Researcher: This site mixes exposed hydrophobic side chains with charged ones and open backbone groups, so a binder must cover greasy patches without stranding their polar neighbours. The target is a DprA winged helix domain-containing protein from unclassified Acidobacteriota, and the binder is an antibody Fv.

Target sequence: MQAEKPEAEQRNLLVAAALNGSEKKLYELLNTEEPLVIDDIVERSGLNSSEVLATLFTLEMKGIIRQLPGKQFSKVLL

Starting design: VH: QVQLQESGPGLVAPSQSLSITCTVSGFSLTSYRVNWVRQPPGKGLEWLGMIMASGGTVYNSALKSRLSISKDNSKSQVFLKMNSLHTDDTARYYCARLVQFYLDYWGQGTTVTVSS VL: DIVLTQSPASLSASVGETVTITCRASGNINNTLAWYQQKQGKSPQLLVYYASRLADGVPSRFSGSGSGTQYSLKINSLQPDDFGSYYCQHIDNTLTFGGGTKLEIK

A model of the two together, with the target as the first chain:
């Protein structure tokens, strides 16, 4: 039985509700299981690369995403 | 289980430098952020700065010119250095882990007295 | 930068009383507010997150509320263990604490 999904999903909704436009857009593109490289994030978001980098920095500072080797990013595991 | 523990010099003379080490266990510094917070005797909490999992740093703007935060991921250690000490820098110094906007685990703190 | 203003700065109360302390933000913080409890001689501990959610193990006599710029922590039926200091906190481009509220036994 996979009863733990509701807790993680609720945490994700709380985080997303606390974020503004670009922050929320990038947060919702990411996931905990499959990290994305910066180039994919730029392509999928439609934001320019400087805006993506600045937004990822802010999200990392807030402790809701993490950077992995190879310039990859994912949501923080709970 | 997550733990943080500060280790510092205790007593330091004015104009010298302060170095404090935060040793962590139960989590990886490559995945989590660590913050430094101080508390002068009888006063409130003051955020000093943060080192992110990526190694990036953010500092309290009032103290930025005197602060340096670094880490050694393989030793699970975060370092705080503060230059040009004043007696007003006398405080209990904490390290704390940040997760999702909030400081969920704190060290027990180490007291630093700046006195001649 | 967001400034957090706590009131009162200190408060005396008896065991069994209900108290409310407040935290006002200089701008909308979208419920990204935490409360910390610091007992005498101890490290701060997370008490409330997302303005109203209790951290694990926190008794239900604690409750957080508010939105926008106005937030409160309410403690029902004060126990001896509740005396100490309380801090609110927000993070955006910097991490900011309120000035604190010292809760003392009357």
């Amino acid at each position: 039985m996979q009863a733990e999904k509701p807790e993680a999903e609720q945490r994700n909704l709380l985080v997303a509700a606390a974020l503004n436009g670009s922050e929320k857009k990038l947060y919702e593109l990411l996931n905990t299981e499959e990290p994305l490289v910066i180039d994919d994030i730029v392509e999928r978001s439609g934001l320019n690369s400087s805006e993506v980098l600045a937004t990822l920095f802010t999200l990392e500072m807030k402790g809701i995403i993490r950077q992995l080797p190879g310039k990859q990013f994912s949501k923080v595991l709970l | 289980q997550v733990q943080l523990q500060e280790s510092g010099p205790g007593l330091v003379a004015p104009s010298q430098s302060l170095s404090i080490t935060c040793t962590v266990s139960g989590f990886s510094l490559t995945s989590y952020r660590v913050n430094w917070v101080r508390q002068p005797p009888g006063k409130g909490l003051e955020w000093l700065g943060m080192i992110m999992a990526s190694g990036g740093t953010v500092y309290n703007s009032a103290l930025k010119s005197r602060l340096s935060i670094s880490k050694d991921n393989s030793k699970s250690q975060v370092f705080l250095k503060m230059n040009s000490l004043h007696t007003d820098d006398t405080a209990r110094y904490y390290c704390a882990r940040l997760v999702q906007f909030y400081l969920d685990y704190w060290g027990q703190g180490t007291t630093v007295t700046v006195s001649s | 930068d967001i400034v957090l203003t706590q009131s009162p700065a200190s408060l005396s109360a008896s065991v069994g009383e209900t108290v409310t302390i407040t935290c006002r933000a200089s701008g909308n913080i979208n419920n990204t507010l935490a409360w910390y409890q610091q007992k005498q001689g101890k490290s701060p501990q997370l008490l409330v997150y997302y303005a109203s959610r209790l951290a694990d193990g926190v008794p239900s006599r604690f409750s957080g509320s508010g939105s926008g710029t106005q937030y409160s922590l309410k403690i029902n039926s004060l126990q001896p263990d509740d005396f100490g200091s309380y801090y609110c906190q927000h993070i955006d481009n910097t991490l900011t604490f309120g000035g604190g509220t010292k809760l003392e036994i009357k």

Modeller: All structures and outcomes here are computed predictions, plausible but unconfirmed by measurement. Numbering is sequential along each chain. Binder residues carry VH or VL, and all others belong to the target. Each variant is built on and compared with the incumbent, the best design so far.

Researcher: What does VL T32N do in CDR-L1?

Modeller: Computed binding goes down. The threonine rests against target A18, a small nonpolar surface that may suit asparagine less well. The variant cannot be placed reliably, so that explanation is tentative.

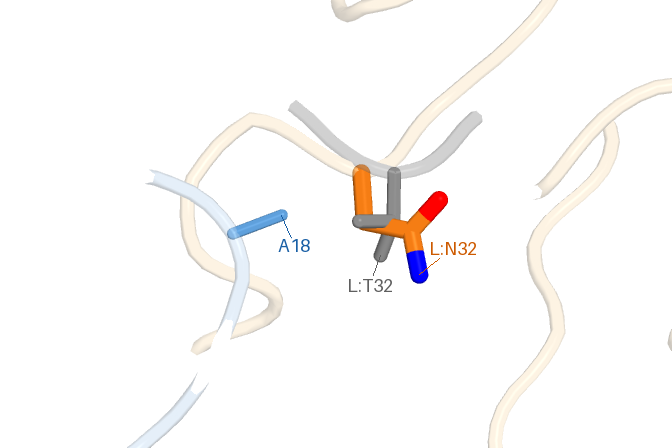
VL T32N beside target A18, with the old side chain gray, the new one orange and the target blue. Throughout, dashed lines are the polar contacts of just the one model drawn; only those that persist from model to model count as bonds in the text.

Researcher: And VH G56N, in CDR-H2?

Modeller: It is predicted to bind more tightly and becomes the incumbent. Glycine has no lasting contact, whereas asparagine lies against F57, probably covering more of that ring. VL I91 also gains contact with K62.

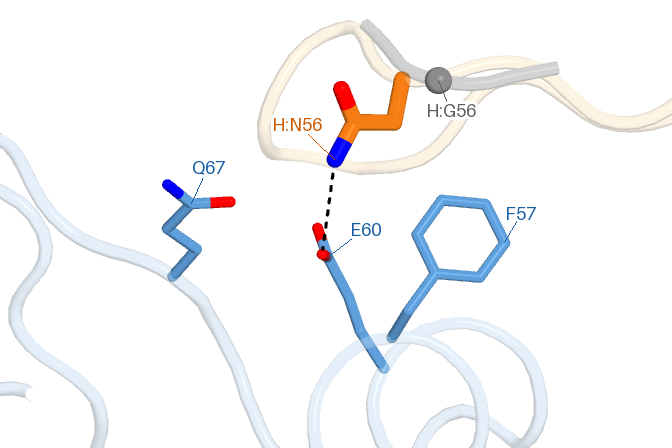
VH G56N with target F57, E60 and Q67.

Researcher: What about VH Q100R, in CDR-H3?

Modeller: Computed binding falls sharply. The glutamine touches V15 and I64, and its backbone hydrogen-bonds to that of G63. With arginine there is no dependable structure to explain the loss.

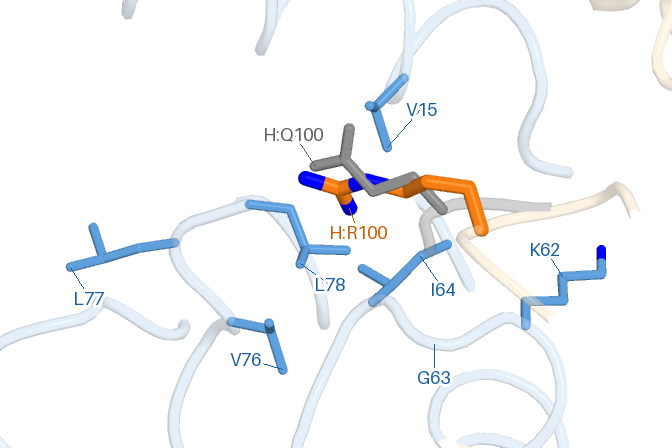
VH Q100R near target V15, G63, I64 and L78.

Researcher: How does VH V58A fare in CDR-H2?

Modeller: Computed binding goes up greatly, and this replacement is kept. Alanine touches F57 and M61, as valine does. VH N56 gains a hydrogen bond to Q67, while the backbone bonds from VH S54 to E60 and VH Q100 to G63 disappear, along with VL I91's contact with M61. The smaller side chain may let the loop settle differently against the helix.

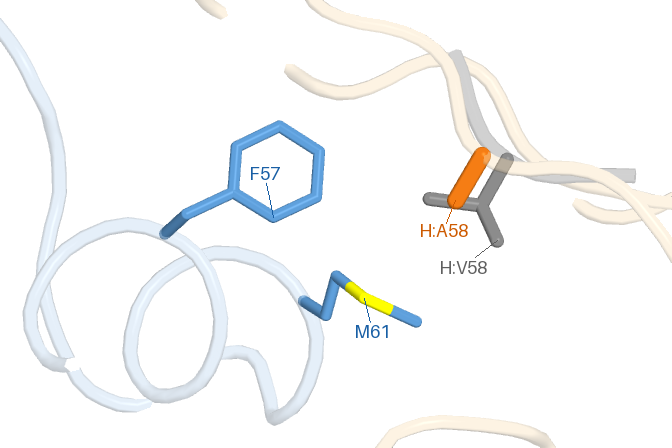
VH V58A against target F57 and M61.

Researcher: Suppose VH R33N in CDR-H1, VH Q100R and VL I29L in CDR-L1 come together.

Modeller: The variant is predicted to bind more tightly, so all three carry forward. At VH 33, arginine hydrogen-bonds to the backbone of E60 and I65, and the shorter asparagine to that of E60 and M61. VH R100 keeps I64 and trades L78 for R11, despite their like charges, while VH Y32 picks up L78. Neither residue at VL 29 makes steady contact. No single replacement can take the credit from this comparison.

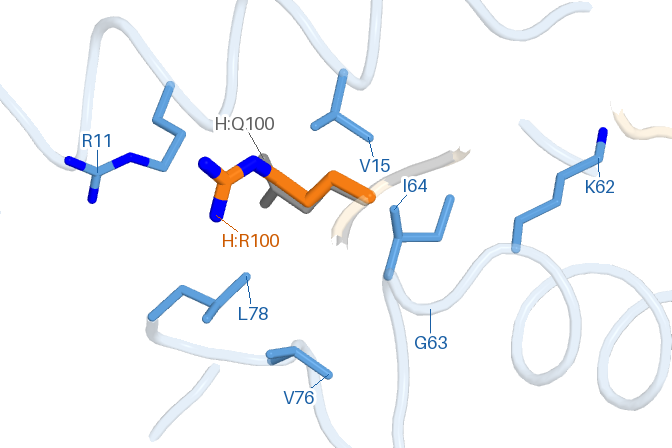
VH Q100R among target R11, I64 and L78.

Researcher: What if VH R100Q alone restores the glutamine?

Modeller: Computed binding drops. Glutamine hydrogen-bonds to R11 and N12 and regains the backbone bond to G63, but VH N56 loses Q67 and VH A58 loses F57. Those distant losses may outweigh the gains. Arginine is favored here though it did badly earlier, so its value appears to depend on the rest of the binder.

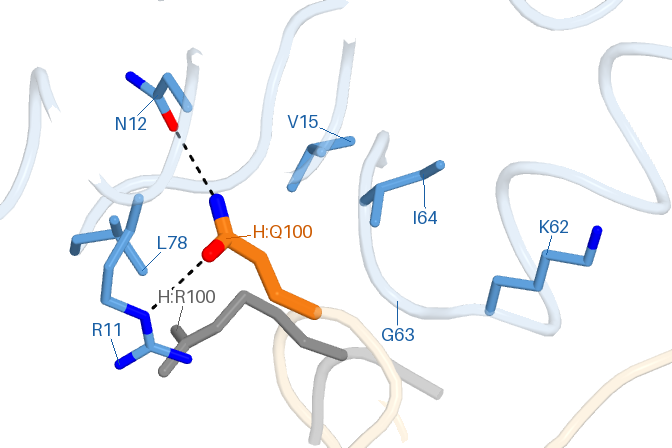
VH R100Q with target R11, N12, G63 and I64.

Researcher: What comes of VH M50Y, VH M52D and VH A58I, all in CDR-H2?

Modeller: Much weaker binding is predicted, with no trustworthy pose. All three incumbent residues touch M61, and VH M52 also meets F57 and E60. Aspartate could repel E60, and the larger residues could crowd M61, but these effects cannot be separated.

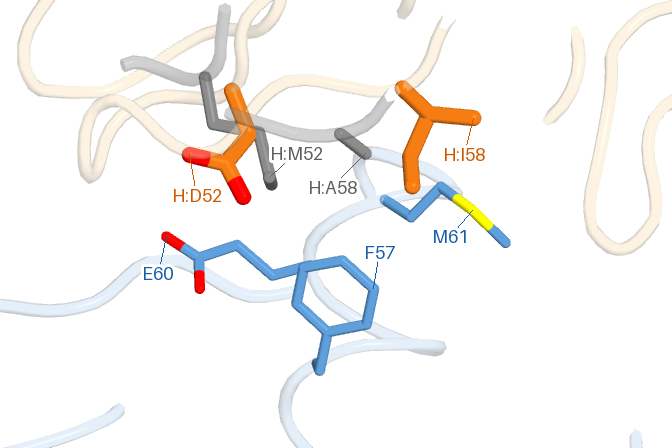
VH M52D and VH A58I facing target F57, E60 and M61.

Researcher: And VH N56D, with VL R53Y in CDR-L2 and VL I91V in CDR-L3?

Modeller: That set is predicted to bind more weakly. Aspartate keeps F57 but gives up asparagine's hydrogen bonds to E60 and Q67 and puts a negative charge near E60, a plausible cost. VL Y53 retains L14 and adds a hydrogen bond to Q10, while VL V91 still touches K62.

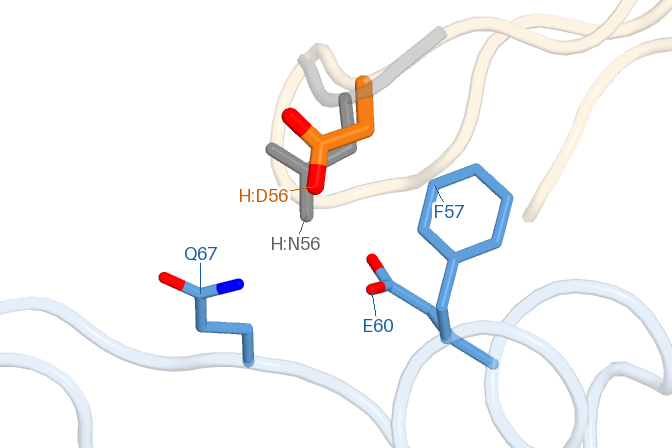
VH N56D beside target F57, E60 and Q67.

Researcher: What does VH M52H do by itself?

Modeller: Computed binding goes far down. Histidine touches the same F57, E60 and M61, so the contacts alone do not explain it. Flexible, nonpolar methionine may fit this surface better than a rigid, polar ring.

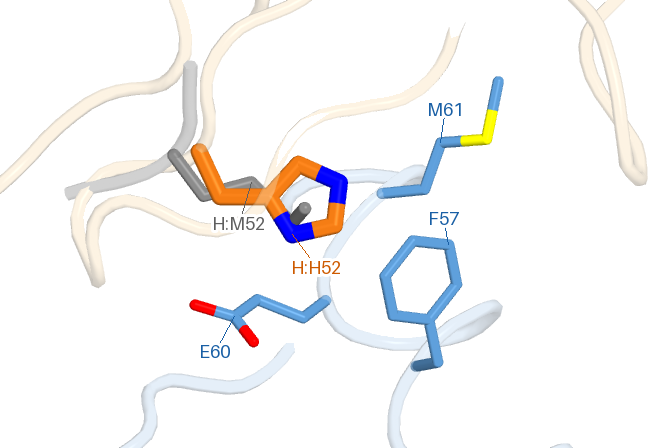
VH M52H against target F57, E60 and M61.

Researcher: How about VH L98Y, in CDR-H3?

Modeller: The prediction is much weaker binding. Tyrosine keeps leucine's contact with K62 and adds G63, yet VH Y32 loses L78, and M61 loses both its backbone bond to VH N33 and its contact with framework residue VH W47. The bulky ring may push neighbouring parts of the interface apart.

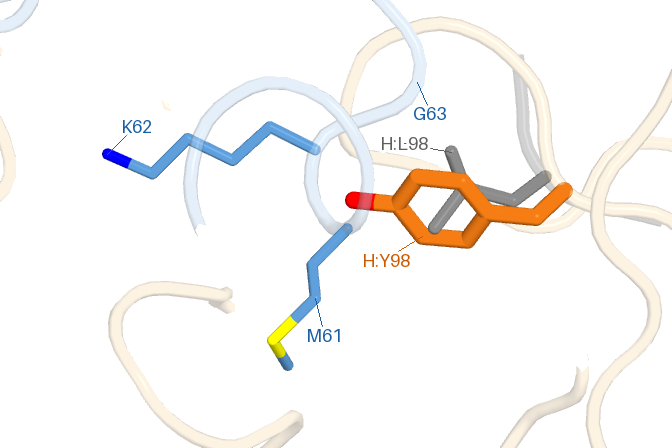
VH L98Y near target M61, K62 and G63.

Researcher: Take VH N33R with the CDR-H3 replacements VH V99I and VH R100Q.

Modeller: Computed binding declines steeply. VH R33 again bonds to the backbone of E60 and I65, leaving that of M61. VH I99 reaches L78 where valine has no stable contact, and VH Q100 touches I64 and L78. Meanwhile VH Y32 loses L78 and VH L98 loses K62. The glutamine alone is already unfavorable, and the shares of the other two are unresolved.

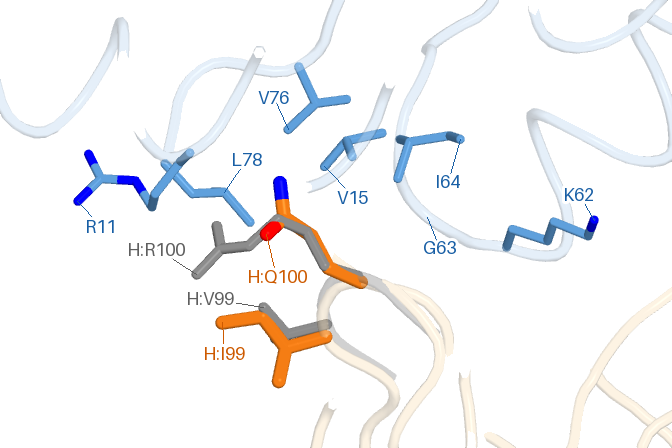
VH R100Q and VH V99I with target R11, I64 and L78.

Researcher: What happens with VH Y32W and VH N33T in CDR-H1, plus VH F101G in CDR-H3?

Modeller: This variant is predicted to bind far more weakly. Tryptophan preserves the L78 contact, but threonine only grazes E60, without asparagine's hydrogen bonds. Glycine keeps the backbone bond to K62 while giving up the phenyl ring's packing against V15, L19, K62 and I64. Emptying that largely hydrophobic patch probably contributes.

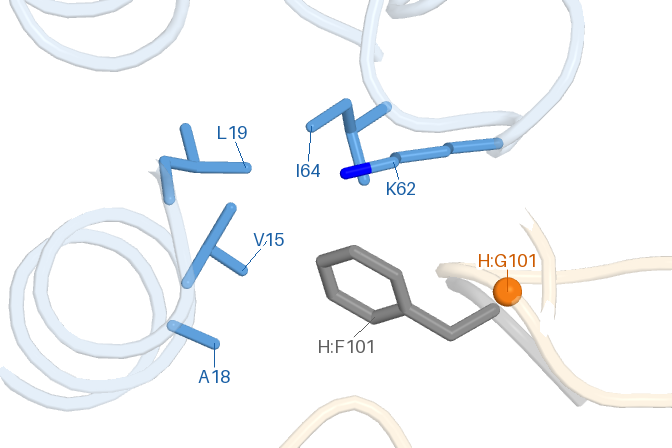
VH F101G among target V15, L19, K62 and I64.

Researcher: And VH N56S?

Modeller: Computed binding is about unchanged, and the incumbent stays. Serine merely brushes F57, E60 and Q67, suggesting that asparagine's packing and hydrogen bonds there are dispensable in this setting.

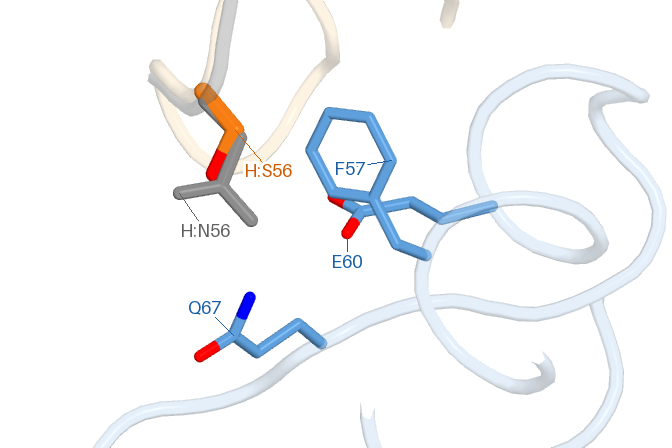
VH N56S with target F57, E60 and Q67.

Researcher: What about VH Y32E and VH A58Y, with VL N30R in CDR-L1?

Modeller: Together they lower computed binding. Glutamate loses the tyrosine's hold on L78. VH Y58 still meets F57 and M61, but VH W47 loses M61, perhaps through crowding. VL R30 adds L19 to the existing A18 contact, without rescuing the combination.

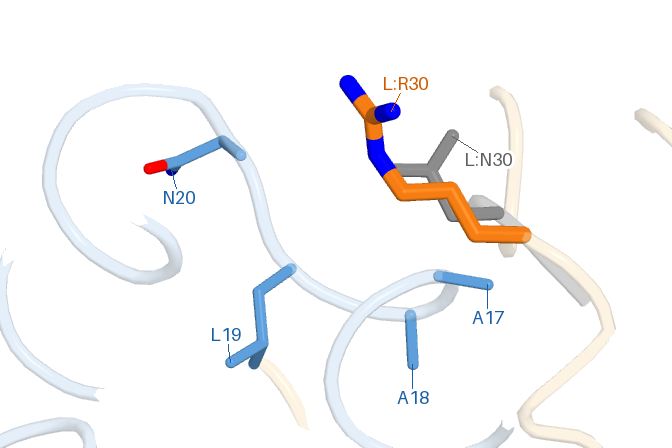
VL N30R beside target A17, A18, L19 and N20.

Researcher: Consider VH S54L in CDR-H2, VH L98E, and VL Y50Q in CDR-L2.

Modeller: Predicted binding is far weaker, and the pose is uncertain. In the incumbent, VH S54 hydrogen-bonds to E60, VH L98 lies against K62, and VL Y50 covers L14. Removing the serine hydroxyl and making two packing residues more polar could each hurt. A salt bridge from glutamate to K62 cannot be assumed.

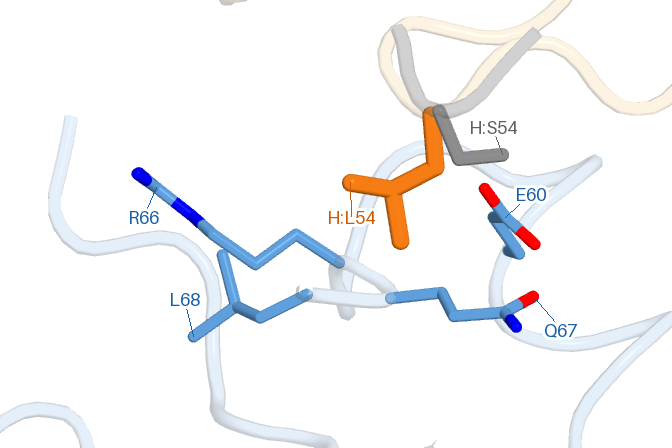
VH S54L, laid onto the incumbent's pose, near target E60, R66 and Q67.

Researcher: What do VH M52F, VH F101D and VL I91W give?

Modeller: A large fall in computed binding, with no reliable placement. Aspartate would put a charge where phenylalanine meets V15, L19 and I64, which is likely costly. The new rings might also fit poorly where VH M52 meets F57 and M61 and where VL I91 meets K62.

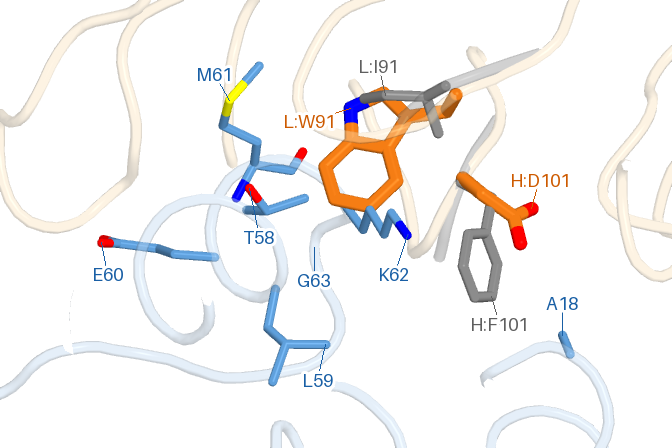
VH F101D and VL I91W, overlaid on the incumbent's pose, near target A18, M61 and K62.

Researcher: How does VL N30Y compare?

Modeller: Computed binding holds roughly level, so asparagine stays. Tyrosine keeps A18 and also reaches N20, but that extra contact brings no evident benefit.

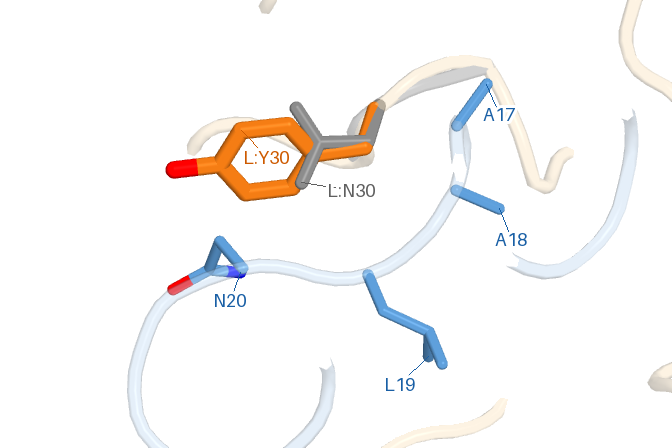
VL N30Y alongside target A18 and N20.

Researcher: And VH M52K and VH T57W in CDR-H2, with VH F101Y?

Modeller: Computed binding goes down heavily. Lysine forms a salt bridge with E60 and keeps M61, but both it and VH N56 lose F57. Tryptophan, like threonine, only skims F57. Tyrosine hydrogen-bonds to the V15 backbone and exchanges L19 for A18. The new polar bonds may not repay the lost hydrophobic packing, though no replacement is isolated.

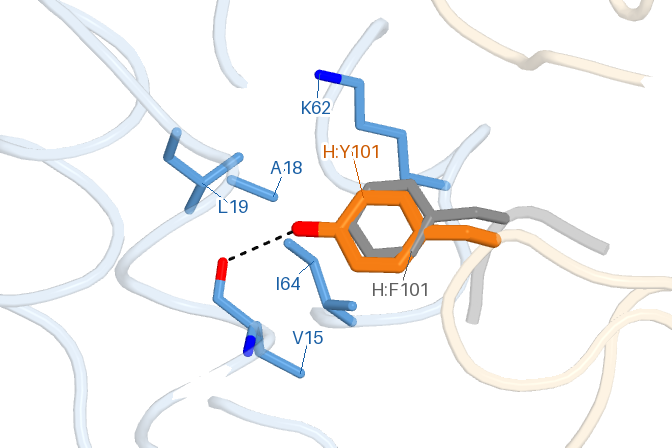
VH F101Y with target V15, A18, L19, K62 and I64.

Researcher: Which design is best overall?

Modeller: The one carrying VH R33N, VH G56N, VH V58A, VH Q100R and VL I29L. It is predicted to bind far more tightly than the start, and its interface is modelled with confidence.

Final design: VH: QVQLQESGPGLVAPSQSLSITCTVSGFSLTSYNVNWVRQPPGKGLEWLGMIMASGNTAYNSALKSRLSISKDNSKSQVFLKMNSLHTDDTARYYCARLVRFYLDYWGQGTTVTVSS VL: DIVLTQSPASLSASVGETVTITCRASGNLNNTLAWYQQKQGKSPQLLVYYASRLADGVPSRFSGSGSGTQYSLKINSLQPDDFGSYYCQHIDNTLTFGGGTKLEIK

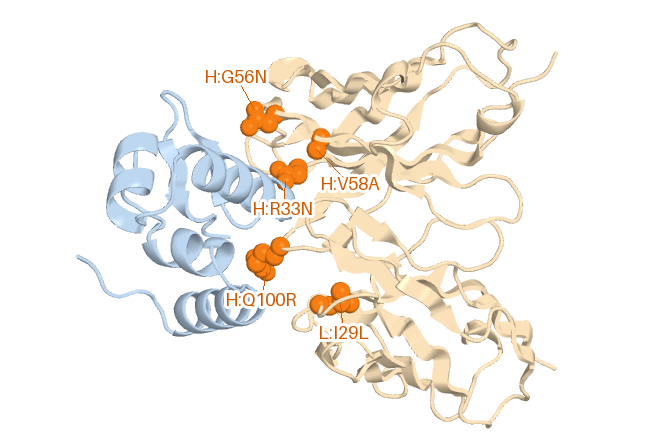
The whole final complex, with the target pale blue, the binder pale orange and side chains that differ from the start as orange spheres.

Researcher: What does this target want from a binder?

Modeller: The predictions favor closely fitted nonpolar cover on two patches. F57 and M61 take flexible VH M52 and small VH A58, with VH M50 and VH W47 also against M61. The patch formed by V15, L19, K62 and I64 takes the ring of VH F101, although that position changes only alongside others. VH L98 and VL I91 flank K62, VH Y32 covers L78, VL T32 meets A18, and VL Y50 and VL R53 lie on L14.

Around E60, they favor short, neutral hydrogen-bonding residues: VH N33, VH S54, and asparagine at VH 56, where serine does about as well. VL 30 tolerates asparagine or tyrosine, and arginine at VH 100 is favored only in the later setting.

They argue against histidine at VH 52, extra bulk at VH 58 or VH 98, and asparagine at VL 32. Less certainly, since the evidence comes from combinations, they disfavor acidic residues near E60 and any sacrifice of hydrophobic packing for a new polar bond.